The target is a four helix bundle protein from an Acidobacteriota bacterium: MFGKTRAMSTAQLLNVLIGMSDSIICERAFEFASRILKLCDRLDQRGSSARLVGRQLMECGTSIGSNAEEAQEGQTKPDYIAKMSISRKEARETTYWLRLIIKNGYATTSELMWEVSEANQLLAMIRAAIRTAKSSPNRGNGL

The starting design is a 76-residue minibinder: MSEQEAKLKAVEEPIEKLLKAMEELEKKSPDPKVAKMKSSLEMLKGALPELDAEELEALMDILQIYLYYVRKKLKQ

This is the structural model for those sequences.
């Protein structure tokens, strides 16, 4: 029985799905960072305290994606988990600053609805990615 | 029902739900990335008994990421 093209193994299929899930996180985190920069420009116009909180938000909100992308360059599972854990920390901190901005009236809940929802979803996805890496033998290979 | 059979059933149901959502998304907006996700997931669904317990747990976790992705796209 010759001539059949070799189908992907179940391990290869799982690896494809894992790689695509990392791509989802990075894509959304990049868009989120872009939106955070625009939000921070608006906060600069709302007083010195709003500007200072906006600078904190800008730092953590843009770092979610940069650390998630650095995790893709990881050569081992511990390297990947370490970088994704930093991304998780930045996502959690981002939710804190967004709440503080709303609490102090620098922006309304309605104005920030997209950013709050997206930050929470990024945090949930990154947590799931870290759990997946801890359960899977091959995350350190990137793909 | 054995422990392995229960784990397989627990993974099959979210996969079916996700595949149906991907089908709906493709009707709204064809996307090669979604098509690849769907075909890969369909093939893996047919081979679930070949996965060990750790691989099934990893699959369950990445299904959450896919669910967030597809639900976001359907709302757009």
């Amino acid at each position: 029985m010759f001539g059949k093209t070799r189908a992907m193994s179940t391990a290869q299929l799982l690896n494809v799905l894992i790689g695509m899930s990392d791509s989802i996180i990075c894509e959304r985190a990049f868009e989120f960072a872009s939106r955070i920069l625009k939000l921070c420009d608006r906060l600069d116009q709302r007083g010195s305290s709003a500007r200072l909180v906006g600078r904190q938000l800008m730092e953590c909100g843009t770092s979610i994606g940069s650390n998630a992308e650095e995790a893709q360059e990881g050569q081992t599972k511990p390297d990947y988990i370490a970088k994704m854990s930093i991304s998780r920390k930045e996502a959690r901190e981002t939710t804190y600053w967004l709440r503080l901005i709303i609490k102090n009236g620098y922006a309304t809940t309605s104005e920030l609805m997209w950013e709050v929802s997206e930050a929470n979803q990024l945090l949930a996805m990154i947590r799931a990615a870290i759990r997946t890496a801890k359960s899977s033998p091959n995350r350190g290979n990137g793909l | 029902m054995s422990e392995q059979e229960a784990k397989l059933k627990a993974v099959e149901e979210p996969i079916e739900k996700l595949l149906k959502a991907m089908e709906e998304l493709e009707k709204k907006s064809p996307d090669p990335k979604v098509a690849k996700m769907k075909s890969s997931l369909e093939m893996l669904k047919g081979a679930l008994p070949e996965l060990d317990a750790e691989e099934l747990e990893a699959l369950m976790d990445i299904l959450q990421i896919y669910l967030y992705y597809v639900r976001k796209k359907l709302k757009q």

The binder's second and third helices cover a hydrophobic stretch of the target, including Leu13, Leu14, Leu17, Ile24 and Met125, bordered by charged Glu27, Arg28, Glu118 and Arg131. All structures and outcomes here come from computation, not experiment. Mutated residues are always the binder's, and the residues they touch are the target's.

Glu55 rests on Leu14, while Lys72 forms a salt bridge with Glu118 near Arg28. Is predicted binding enhanced by Glu55Phe with Lys72Met? No, greatly diminished. No reliable complex emerges, so lost charge pairing is only a possible cause.

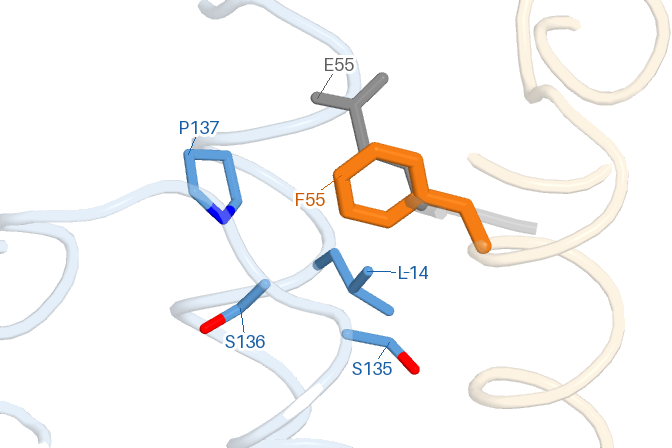
Glu55Phe near target Leu14 and Ser135, with the old side chain gray, the new one orange and target residues blue. These views use one predicted model apiece and draw its polar contacts as dashes; the text goes by what most predictions agree on, which may be fewer bonds.

Leu44 sits among Thr10, Leu13, Leu14 and Leu17, and Glu57 grazes Ser135. Is Leu44Asn with Glu57Asp predicted to bind better, worse or the same as the start? Far worse. The binder's placement becomes uncertain, plausibly because a polar amide suits the leucine patch poorly.

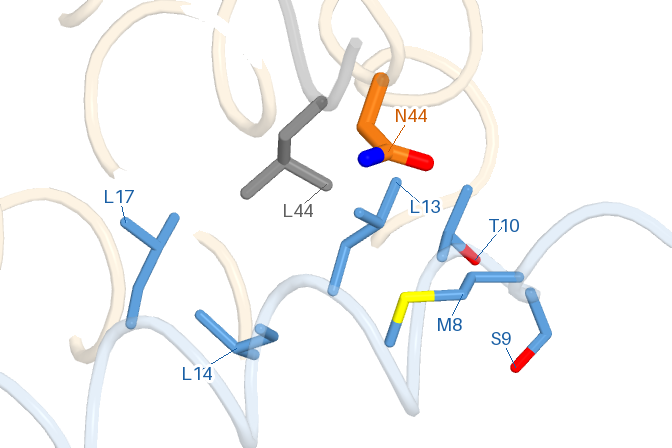
Leu44Asn, overlaid on the earlier pose, with target Leu13, Leu14 and Leu17.

Lys33 pairs with Glu27, and Glu50 lies against Thr10. Up, down or flat: where do Lys33Met and Glu50Tyr send predicted binding? Flat. The salt bridge goes, but Tyr50 reaches Met1 and binder Leu41 meets target Leu17, perhaps compensating. The start remains the current lead.

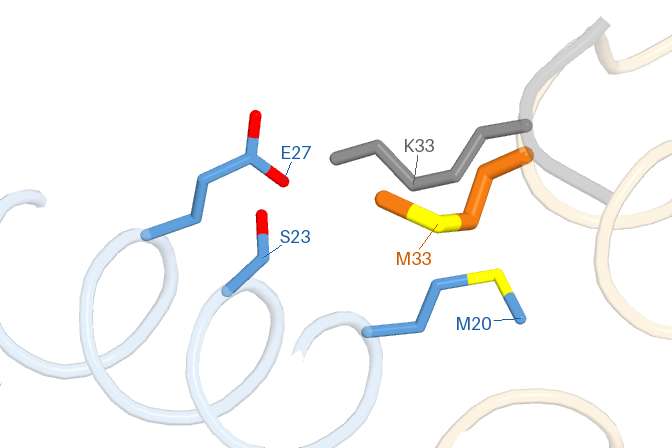
Lys33Met with target Met20, Ser23 and Glu27.

Met43 touches Leu13, and Lys72 lies near both Glu118 and Arg28. Do Met43Lys and Lys72Tyr enhance modelled binding? Yes, and this mutant becomes the current lead. Lys43 still touches Leu13, while Tyr72 lies against Arg28. Replacing repulsion between positive charges with aromatic packing may outweigh the lost salt bridge, though neither mutation is tested alone.

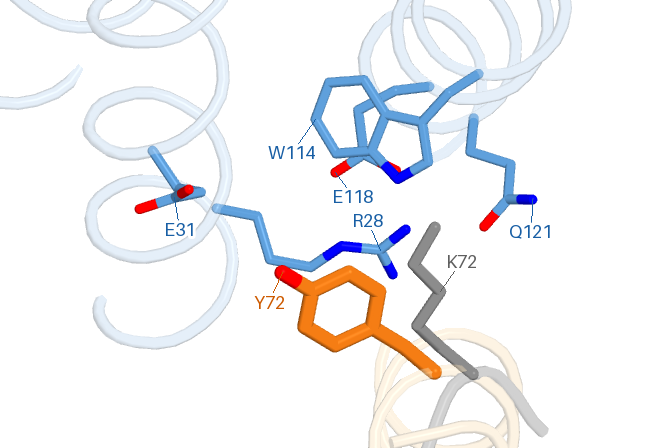
Lys72Tyr with target Arg28, Trp114 and Glu118.

Lys36 leans on Met20, and Glu57 has no steady partner. Is Lys36Arg with Glu57Asp predicted to be better, worse or the same as the current lead? About the same, so neither is kept. Both preserve charge, and Arg36 only brushes Met20. Tolerance of Asp57 here points to Asn44 as the earlier problem.

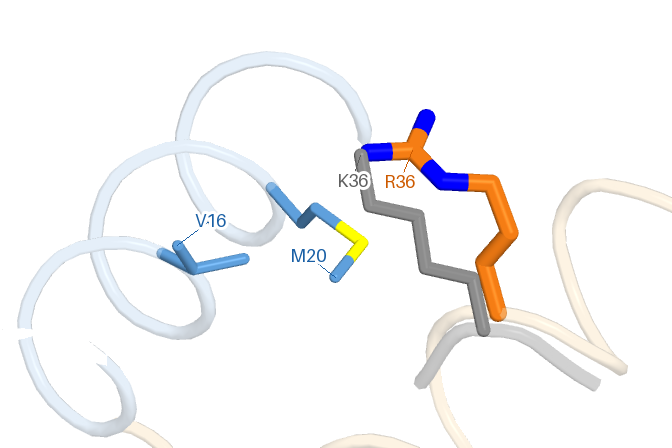
Lys36Arg with target Val16 and Met20.

Leu41 grazes Leu17, Glu55 touches Leu14, and Tyr68 covers Gln121, Ala124 and Met125 while its backbone hydrogen-bonds to Arg28. Is computed binding up, down or flat with Leu41Ile, Glu55Ser and Tyr68Gln? Down. Ile41 meets Leu17 more fully, but Ser55 nearly loses Leu14 and Gln68 keeps only Gln121. Reduced packing probably outweighs a new salt bridge from binder Lys73 to target Glu27.

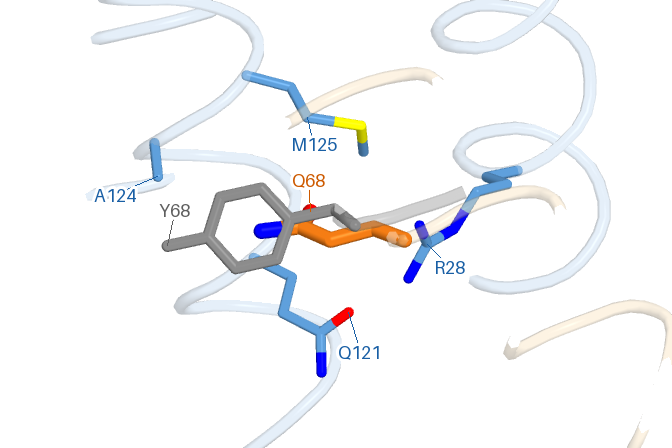
Tyr68Gln with target Gln121, Ala124 and Met125.

Leu44 contacts Leu14, Glu57 is unpartnered, and Tyr72 rests on Arg28. Is predicted binding enhanced by Leu44Phe, Glu57Gln and Tyr72Leu? No, sharply diminished. Without a dependable pose, crowding by phenylalanine and loss of the tyrosine ring remain guesses.

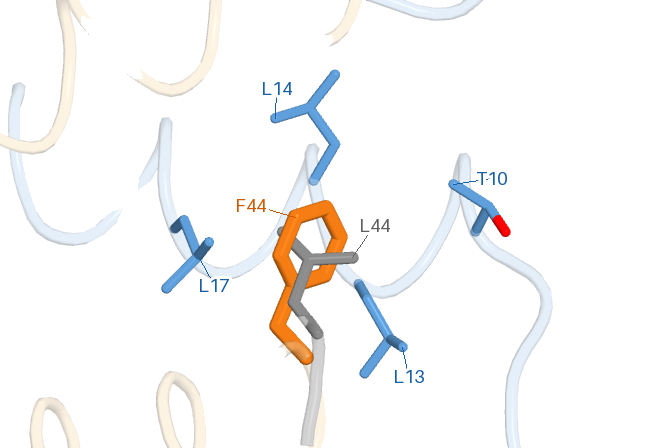
Leu44Phe with target Thr10, Leu13, Leu14 and Leu17.

Lys43 lies on Leu13, and Glu54 skims Ser135. Is Lys43Ser with Glu54Gly expected to bind better, worse or the same? About the same, and the current lead stands. Both contacts survive, suggesting that neither long side chain is essential.

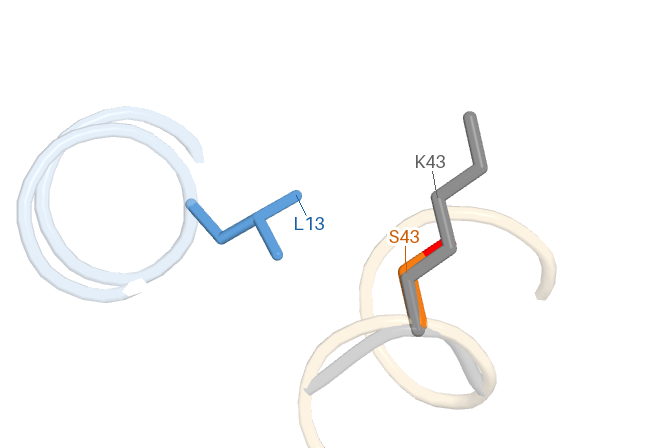
Lys43Ser with target Leu13.

Glu50 hydrogen-bonds to Thr10, Ile62 nestles among Leu17, Ile18, Ser21 and Thr132, and Tyr69 touches Ile24. Up, down or flat: how does predicted binding respond to Glu50Lys, Ile62His and Tyr69Phe? Down. Phe69 keeps Ile24, but Lys50 loses the hydrogen bond. His62 hydrogen-bonds to Ser21 and Thr132 while giving up Leu17, and these polar gains may not repay the lost packing.

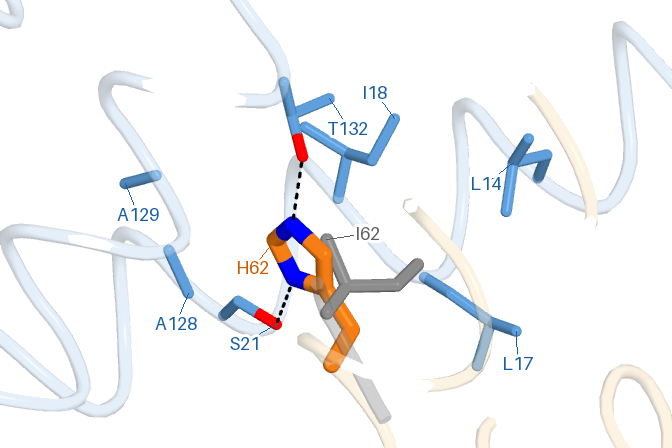
Ile62His with target Leu17, Ile18, Ser21 and Thr132.

Leu41 just reaches Leu17, and Glu50 has its hydrogen bond to Thr10. Do Leu41Ile and Glu50His enhance computed binding? No, they diminish it. Ile41 settles against Leu17, but His50 scarcely reaches Thr10 and binder Leu44 loses target Leu14, as in the previous Ile41 mutant. Either mutation could be responsible.

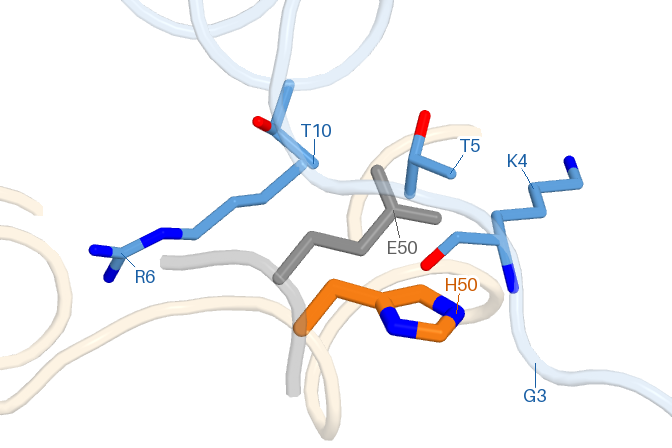
Glu50His with target Arg6 and Thr10.

Tyr69 covers Ile24, and Tyr72 covers Arg28. Is Tyr69Gly with Tyr72Arg predicted to bind better, worse or the same? Worse. Gly69 gives up Ile24. Arg72 contacts Trp114 and Arg28 and restores the Glu118 salt bridge, but brings like charges together again. Both the missing ring at 69 and this repulsion may contribute.

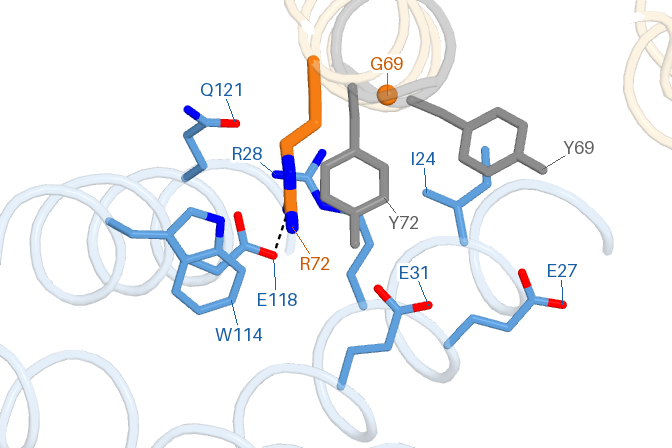
Tyr69Gly and Tyr72Arg with target Ile24, Arg28, Trp114 and Glu118.

Lys36 touches Met20, Leu44 touches Leu14, and Ile62 fills its niche by Ser21. Is modelled binding up, down or flat with Lys36Trp, Leu44Gln and Ile62Leu? Far down. Trp36 moves to Val16, Gln44 moves to Leu13, and Leu62 loses Ser21. A polar residue at 44 is again suspect, though it is not isolated.

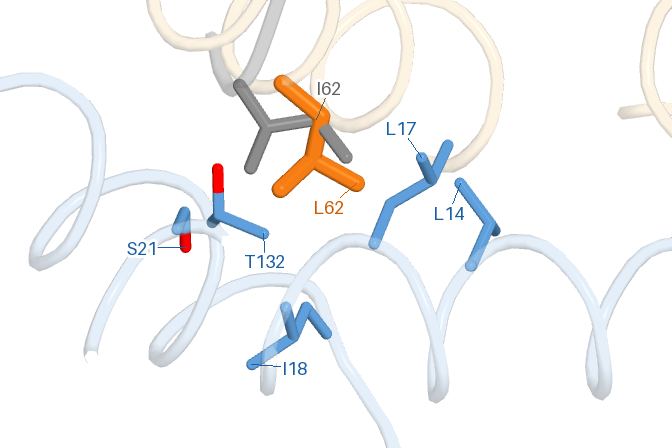
Ile62Leu with target Leu17, Ile18, Ser21 and Thr132.

Ser40 meets Leu17, Leu44 meets Leu14, and loop residue Asp52 makes no lasting contact. Is predicted binding enhanced by Ser40Asn, Leu44Met and Asp52Asn? Yes, and all three enter the current lead. Asn40 spans Leu13 and Leu17, Met44 reaches both of those and Leu14, and Asn52 grazes Arg139. Flexible, hydrophobic methionine may mould to this patch, although the credit cannot be divided.

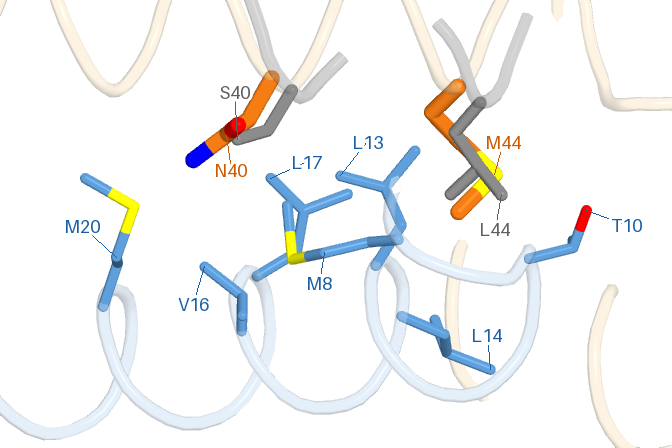
Leu44Met and Ser40Asn with target Leu13, Leu14 and Leu17.

Glu54 brushes Ser135 and Pro137, while Ile62 contacts Leu17, Ile18, Ser21 and Thr132. Is Glu54Asp with Ile62Tyr expected to bind better, worse or the same? Far worse. Tyr62 loses Leu17, and binder Ile65 loses target Ile25 and Ala129. Since position 54 tolerated glycine, the likelier cause is a bulky ring disturbing the central packing.

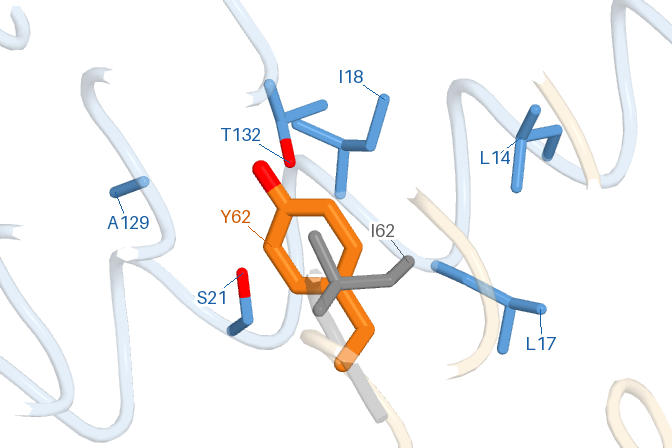
Ile62Tyr with target Leu17, Ser21, Ala129 and Thr132.

Met37 spans Met20 and Ile24, Ile62 sits by Leu17 and Ile18, and Tyr72 rests on Arg28. Up, down or flat: where do Met37Arg, Ile62Lys and Tyr72Trp take predicted binding? Far down. No trustworthy arrangement is found, possibly because burying positive charges against hydrophobic surface is costly.

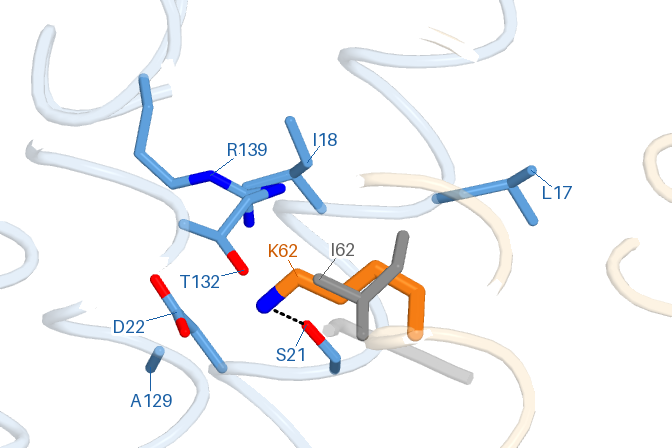
Ile62Lys with target Leu17, Ile18, Ser21 and Thr132.

Asn40 and Met44 share the leucine patch, and Tyr72 contacts Arg28. Do Asn40Tyr, Met44Ser and Tyr72Glu enhance modelled binding? No, they greatly diminish it. Tyr40 finds Met8, Val16 and Met20 but leaves Leu17, Ser44 keeps only Leu13, and Glu72 approaches the likewise negative Glu118. Poorer coverage and repulsion are both plausible causes.

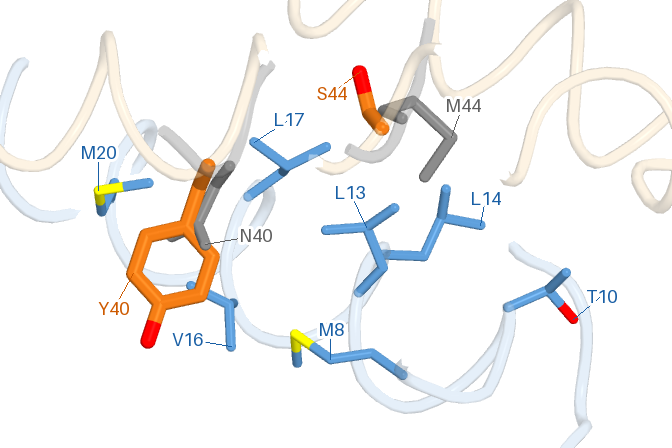
Asn40Tyr and Met44Ser with target Leu13, Leu14, Leu17 and Met20.

Met37 lies on Met20 and Ile24, while Asp61 touches Thr132 and forms a salt bridge with Arg131. Is Met37Leu with Asp61Asn predicted to bind better, worse or the same? Better, and both are kept. Leu37 retains only Met20, and Asn61 hydrogen-bonds to Arg131. Binder Met44 and Glu57 gain packing against target Thr10 and Ser135, respectively. A subtle resettling may help, but other contacts are lost, so the gain has no clear explanation.

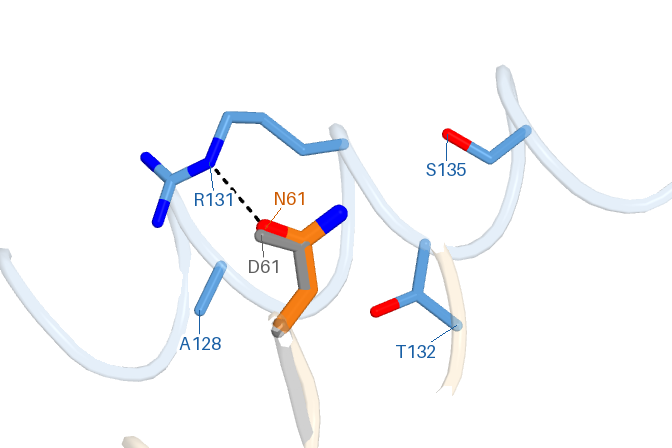
Asp61Asn with target Arg131, Thr132 and Ser135.

This mutant is the best overall, with a confidently modelled interface and far better predicted binding than the start: MSEQEAKLKAVEEPIEKLLKAMEELEKKSPDPKVAKLKSNLEKMKGALPELNAEELEALMNILQIYLYYVRYKLKQ

It carries Met37Leu, Ser40Asn, Met43Lys, Leu44Met, Asp52Asn, Asp61Asn and Lys72Tyr.

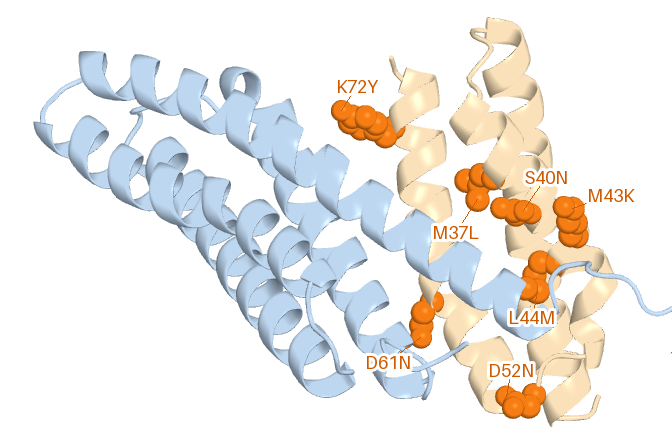
The final complex, with the target pale blue, the binder pale orange and side chains that differ from the start as orange spheres.

The predictions favor a flexible hydrophobic side chain at binder position 44, against target Leu13, Leu14 and Leu17, and isoleucine at 62, between Leu17 and Thr132. Binder Ile65 and Tyr66 extend this core, though neither is varied. Tyrosines at 68, 69 and 72 appear to suit target Met125, Ile24 and Arg28, respectively, and neutral asparagines serve at 40 and 61, so salt bridges need not all be preserved. Positions 43 and 54 seem permissive. With the caution that every mutant combines several mutations, the predictions argue against polar or aromatic residues at 44, replacing Ile62, removing the rings at 68 and 69, charge at 72, and losing the hydrogen bond from Glu50 to target Thr10.